Scientist: The site on quinol monooxygenase YgiN mixes greasy side chains with polar and charged ones. How can a nanobody cover the former without stranding the latter?

The target: MKLLFLTLATTVLLMTSAAAEAPYRHVVFFKFKDTATPEQVQTIEKAFIELAKKIDTVEAFEWGTNVSPENLNDGFTHCFFVTFANKAGLETYLPHPSHQSFVAQLKPILDKVCVLDYVAK

The starting nanobody: QVQLQESGGGLVQPGGSLRLSCAASGSIFSKYDMGWYRQDPGKGRELVALIISDDELIYAGSVKGRFTISRDNAKNTVYLEMSSLKPEDTAVYYCNAFNDERLFLGDDFWGQGTQVTVSS

Predicted structure:
């Protein structure tokens, strides 16, 4: 009975480190043009929130604006953090008509984009 | 290389109609999404209407039901038919052809713009 509990605990540890499919993180930073109005920026914020709801492969979505006191953001103000189960989720997301519409709305007011895609370690 | 030329802008009274045309030179429409944008002075451009490569049509909420985007692949031309025009529709209108696969890494072509003025 004690040996069985030790084996079960070891199996759970191995399952959490070896068997878990690591999520695919799509982390997007925006810097808007000086000519972008607050209303235009707010429209993009809302459009991204709606985009995340419309594409079934999006498993989680979080966003915010820079509040760091370090001034190391290089003019980027917005972070949008999109989670997929795997890379295939991103591959459905990118060509999706809703994503194309979002890109069309964003690009005339966007100065720079930075994207980091990673698999959780 | 795609070159775009808009025409059909002008002065019109509220409730009036205009048709904008965008003649494209070079590559065929099957490679690009085509859109109409408009710009007020001192603001960034905003999307008005979009044709995606499978002929899906997308409109800004402020123009839905009043504006129609279409294309004629044989003439290499995109149209914006505008009806029930309002003073708020006053802007410079731009035709755009872009490759949607990558933000800032694809082709992005703009016309010179055509002025639409809606005034009583």
């Amino acid at each position: 009975m004690k040996l069985l509990f030790l084996t079960l605990a070891t199996t759970v540890l191995l399952m959490t480190s070896a068997a878990a499919e690591a999520p695919y993180r799509h982390v997007v930073f925006f810097k808007f043009k000086d000519t972008a109005t607050p209303e235009q920026v707010q429209t993009i914020e809302k459009a991204f929130i709606e985009l995340a709801k419309k594409i079934d492969t999006v498993e989680a979505f979080e966003w915010g604006t820079n509040v760091s006191p370090e001034n190391l953001n290089d003019g980027f103000t917005h972070c949008f953090f999109v989670t997929f189960a795997n890379k295939a989720g991103l591959e459905t997301y990118l060509p999706h008509p809703s994503h194309q519409s979002f890109v069309a709305q964003l690009k005339p007011i966007l100065d720079k984009v930075c994207v980091l895609d990673y698999v959780a370690k | 290389q795609v070159q775009l030329q808009e025409s059909g802008g002008g002065l019109v009274q509220p409730g009036g109609s205009l048709r904008l045309s965008c003649a494209a030179s070079g590559s065929i429409f099957s490679k690009y999404d085509m859109g109409w944008y408009r710009q007020d002075p001192g603001k960034g451009r905003e999307l008005v209407a979009l044709i995606i490569s499978d002929d899906e049509l997308i409109y800004a909420g402020s123009v839905k039901g009043r504006f129609t985007i279409s294309r004629d692949n044989a003439k290499n031309t995109v149209y914006l038919e505008m009806s029930s025009l309002k003073p708020e529709d006053t802007a410079v209108y731009y035709c755009n052809a872009f490759n949607d696969e990558r933000l800032f890494l694809g082709d992005d072509f703009w016309g010179q713009g055509t002025q639409v003025t809606v005034s009583s």

Colleague: By matching the chemistry locally. All structures and binding changes here are computational predictions, not measurements. Replacements are always in the nanobody, numbered sequentially rather than by an antibody scheme.

Scientist: What about glutamate in place of Asp100, with glycine in place of Asp108?

Colleague: That variant ranks far lower. Asp100 hydrogen-bonds to the target's Gln100, and Asp108 forms a salt bridge with its Lys107. Glycine cannot supply that charge, but without a reliable pose the cause stays uncertain.

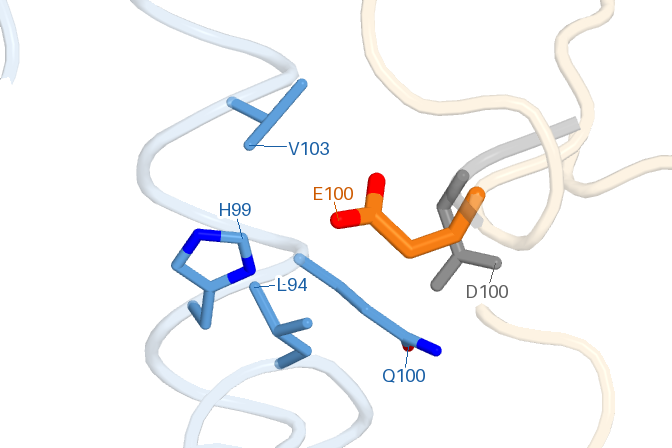
Glutamate replacing Asp100 near target Gln100 and Val103, with the old side chain gray, the new orange and target residues blue. Only one of the repeated predictions is pictured each time, with dashes for its possible hydrogen bonds; some don't hold up in repeat predictions, and the text doesn't count them.

Scientist: Aspartate in place of Ile58, and arginine in place of Phe104?

Colleague: The ranking is essentially unchanged. Position 58 trades packing against the target's Ser101 for a hydrogen bond to it. Arginine loses phenylalanine's contacts with target Leu110, Lys112 and Val113, so the ring may be dispensable, or the effects may cancel.

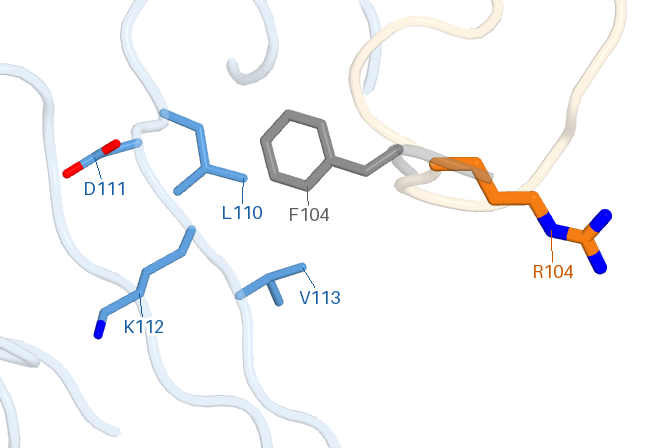
Arginine replacing Phe104, with target Leu110, Lys112 and Val113.

Scientist: Alanine in place of Asp33, and asparagine in place of Asp100?

Colleague: It is about level with the parent sequence. Alanine gives up only a glancing touch on target Gln100, against which asparagine still rests without a hydrogen bond. The nanobody's Asn96 also loses its bond to target Lys107, so neither bond looks essential.

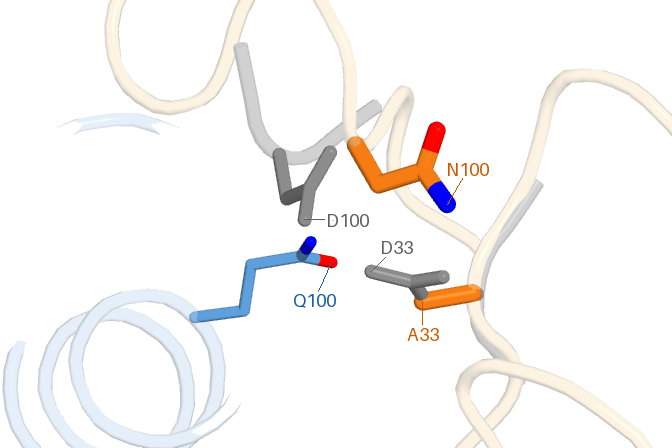
Alanine replacing Asp33 and asparagine replacing Asp100, beside target Gln100.

Scientist: Methionine in place of Ile52, and threonine in place of Leu103?

Colleague: A much poorer predicted binder results, with no trustworthy pose. Ile52 lies against target Pro97 and Gln100, while Leu103, in CDR3, meets target Val103, Leu106, Leu110 and Val113. Small, polar threonine plausibly suits that greasy patch badly, though methionine may contribute.

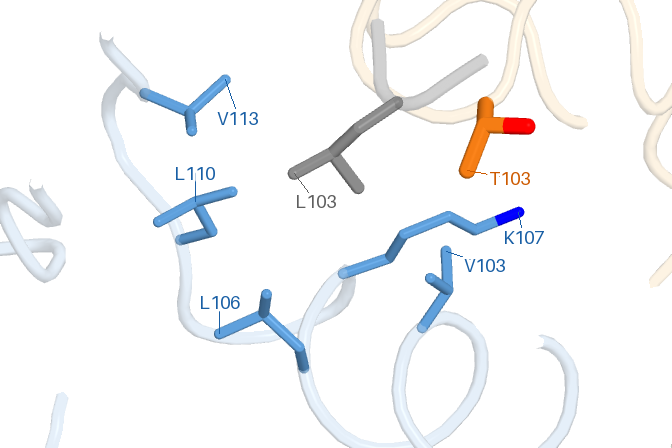
Threonine replacing Leu103, with target Val103, Leu106, Leu110 and Val113.

Scientist: Glutamate in place of Phe98, and tryptophan in place of Asp100?

Colleague: This is inferior by the score. Glutamate gains a salt bridge to target Lys107 but loses phenylalanine's contact with Ala104. Tryptophan leans on target Pro95 and Gln100 without aspartate's hydrogen bond, and Asn96's bond disappears too. The new charge pair apparently cannot compensate.

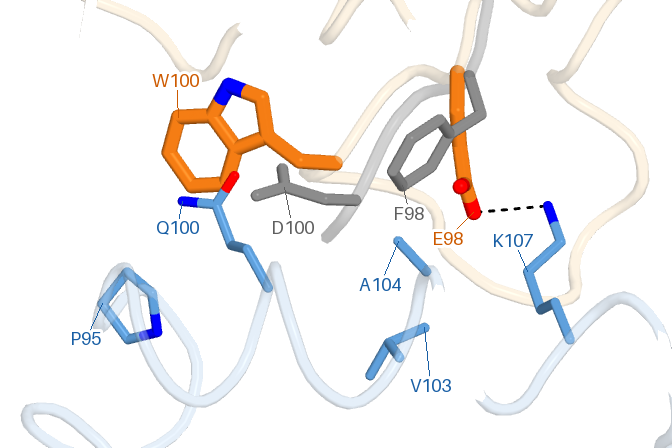
Glutamate replacing Phe98 and tryptophan replacing Asp100, with target Pro95, Gln100, Ala104 and Lys107.

Scientist: Tyrosine in place of both Ile52 and Asn96?

Colleague: It ranks far lower. The original residues meet target Pro97 and Gln100, and Lys107, respectively. Bulky rings might crowd those spots, but no dependable pose emerges to show it.

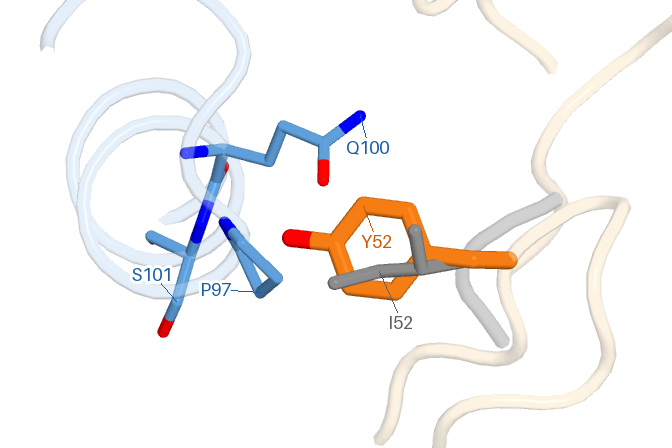
Tyrosine replacing Ile52, overlaid on the earlier pose, near target Pro97, Gln100 and Ser101.

Scientist: Arginine in place of Phe104, now with glutamate in place of Asp107?

Colleague: We should expect a weaker binder. Arginine again sheds the ring's contacts, and neither acid at 107 steadily reaches the target. Asn96's bond to target Lys107 and Asp100's packing on Gln100 also vanish, hinting at a shifted loop.

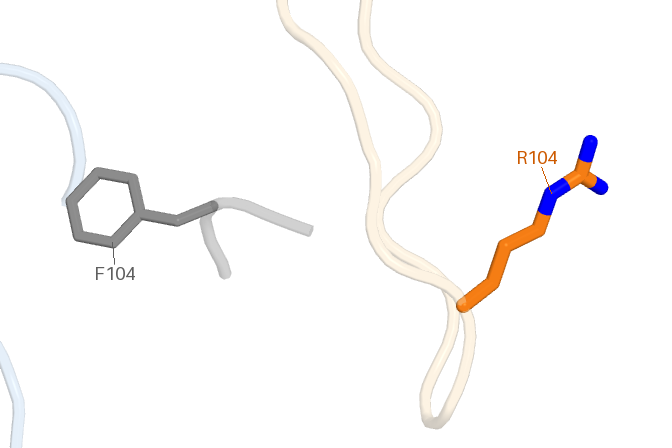
Arginine replacing Phe104, with the old binder overlaid on the new pose and no target residue near enough to draw.

Scientist: Tyrosine in place of Ile58, and glycine in place of Glu101?

Colleague: This ranks higher and becomes the parent sequence. Where isoleucine touched target Ser101, tyrosine reaches Gln105, both packing and hydrogen-bonding. Glycine's backbone bonds to target Gln100, whereas glutamate had no lasting contact. Either gain could outweigh Asp100's lost packing.

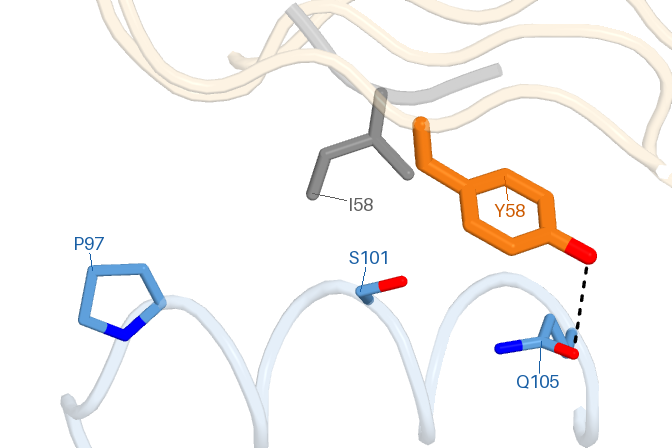
Tyrosine replacing Ile58, with target Pro97, Ser101 and Gln105.

Scientist: Leucine in place of Tyr58, and tryptophan in place of Leu103?

Colleague: The pair makes a poorer predicted binder. Leucine still touches target Gln105 but cannot hydrogen-bond through its side chain. Tryptophan reaches target Val28, Phe30, Phe102 and Val115 while leaving Lys107 and Leu110. Wider hydrophobic contact does not guarantee improvement.

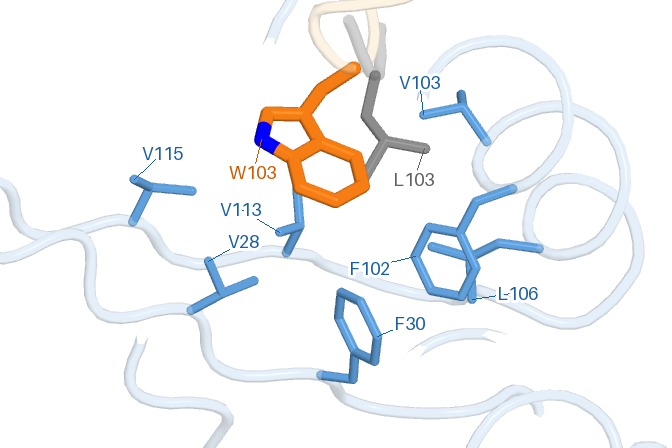
Tryptophan replacing Leu103, among target Val28, Phe30, Phe102 and Val115.

Scientist: Serine in place of Arg102, and arginine in place of Phe104?

Colleague: Superior by the score, so both carry forward. Arg102 had no stable contact and Phe104 lay against target Leu110 and Val113; now both positions make backbone hydrogen bonds to target Lys107. The nanobody's Asp107 gains a salt bridge to that lysine and Leu105 meets target Leu110, although Asn96 and Gly101 lose their bonds. Since Arg104 brought no gain in earlier pairings, I infer that the loop's overall arrangement matters.

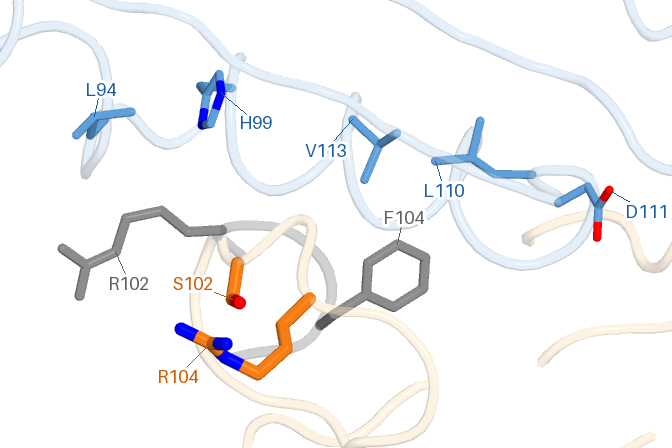
Serine replacing Arg102 and arginine replacing Phe104, with target His99, Leu110 and Val113.

Scientist: Serine in place of Tyr58, and phenylalanine in place of Leu103?

Colleague: That is expected to be a much weaker binder. Serine bonds to target Ser101 but abandons Gln105. Phenylalanine adds target Phe30 and Leu106 to leucine's Val103 and Val113, yet Arg104 and Asp107 release target Lys107, and Leu105 leaves Leu110. The ring may displace the loop.

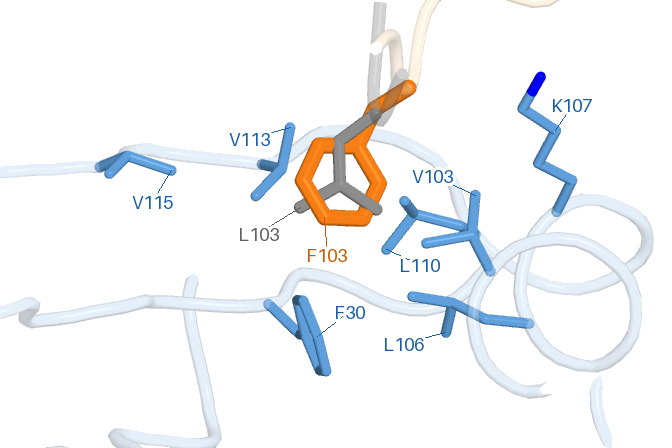
Phenylalanine replacing Leu103, with target Phe30, Val103, Leu106 and Val113.

Scientist: Asparagine in place of Asp33, and leucine in place of Ile52?

Colleague: Together they give a better predicted binder, the new parent sequence. Aspartate only grazed target Gln100, while asparagine, whose amide can donate and accept, hydrogen-bonds to it. Leucine preserves the packing on target Pro97 and Gln100. The bond is a plausible explanation, though not isolated.

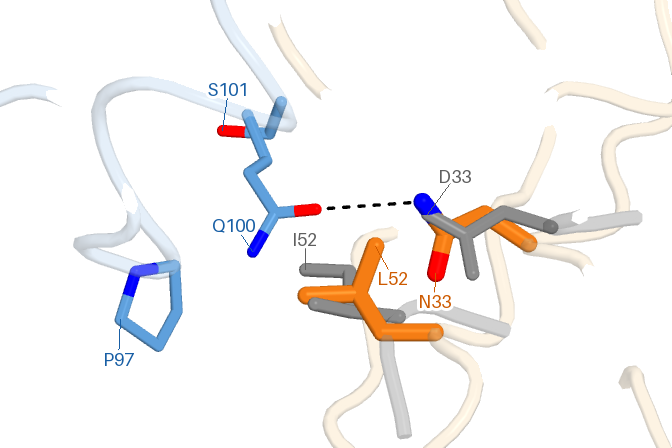
Asparagine replacing Asp33 and leucine replacing Ile52, with target Pro97, Gln100 and Ser101.

Scientist: Phenylalanine in place of Leu52, and alanine in place of Leu103?

Colleague: The variant is markedly inferior by the score. Phenylalanine exchanges target Pro97 for Ser101, and alanine merely brushes the valines that leucine covered. Tyr58 also stops packing on target Gln105. A salt bridge from Asp108 to target Lys107 seemingly cannot repay those losses.

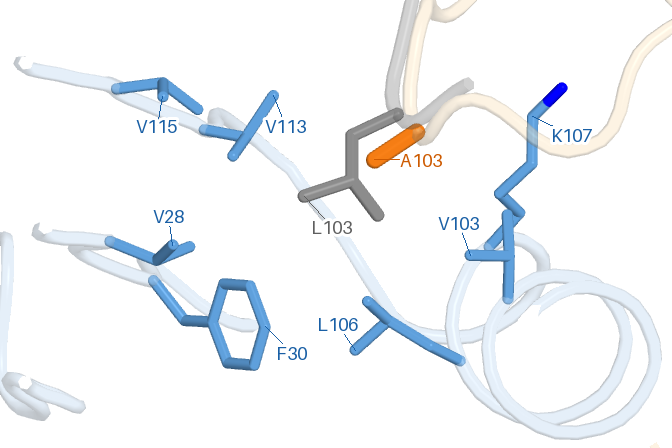
Alanine replacing Leu103, with target Val103, Lys107 and Val113.

Scientist: Aspartate in place of Leu50, and arginine in place of Ser102?

Colleague: It ranks far lower, and its pose is unresolved. Leu50 covers target Ser101 and Ala104, where burying a charge would probably be costly. Restoring arginine might also disturb Ser102's backbone bond to target Lys107.

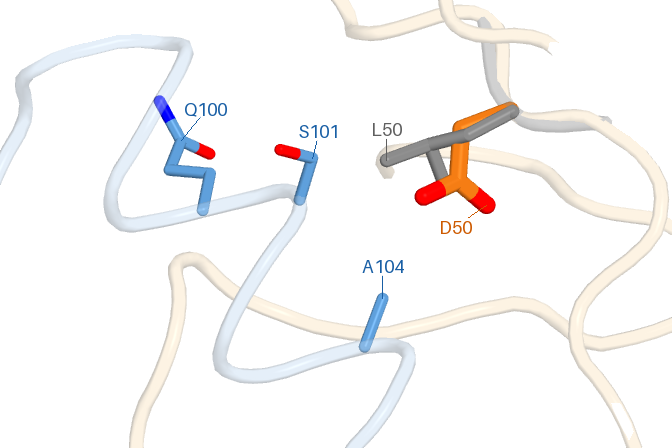
Aspartate replacing Leu50, overlaid on the earlier pose, near target Gln100, Ser101 and Ala104.

Scientist: Threonine in place of Ile28, and leucine in place of Asn99?

Colleague: This ranks higher, and both are kept. Neither position touches the target consistently, before or after, so contacts do not explain it.

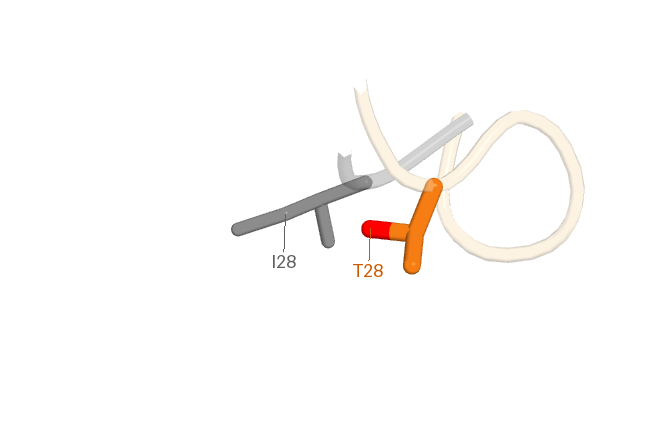
Threonine replacing Ile28, with no target residue near enough to draw.

Scientist: Which design comes out best?

Colleague: That last variant, a far better predicted binder than the start, with a confidently modelled interface: QVQLQESGGGLVQPGGSLRLSCAASGSTFSKYNMGWYRQDPGKGRELVALILSDDELYYAGSVKGRFTISRDNAKNTVYLEMSSLKPEDTAVYYCNAFLDGSLRLGDDFWGQGTQVTVSS

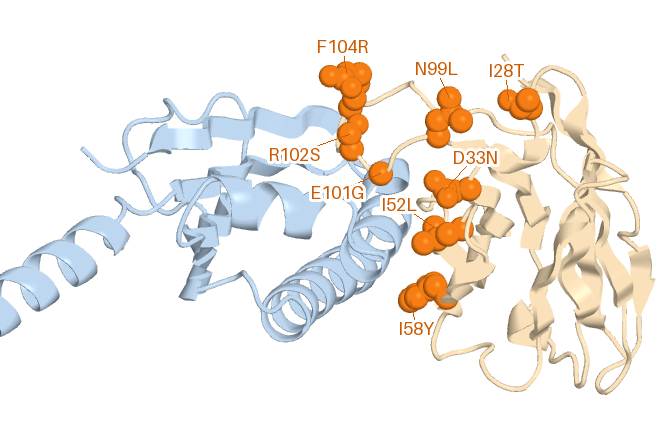
The final complex, with the target pale blue, the nanobody pale orange and side chains differing from the start as orange spheres.

Scientist: What does this target want, then?

Colleague: The predictions favor hydrophobic cover along its helical face: nanobody Leu52 on target Pro97, and Tyr37, Leu47, Leu50 and Phe98 around target Ala104. Its glutamines take polar partners, Asn33 for Gln100 and Tyr58 for Gln105. Its Lys107 takes backbone bonds from nanobody Ser102 and Arg104, plus Asp107's negative charge. Its Val103 and Val113 suit a medium aliphatic side chain, the nanobody's Leu103.

With the caveat that every replacement came paired, the predictions argue against shrinking or enlarging Leu103, aromatic rings at 52, and acids at 50 or 98.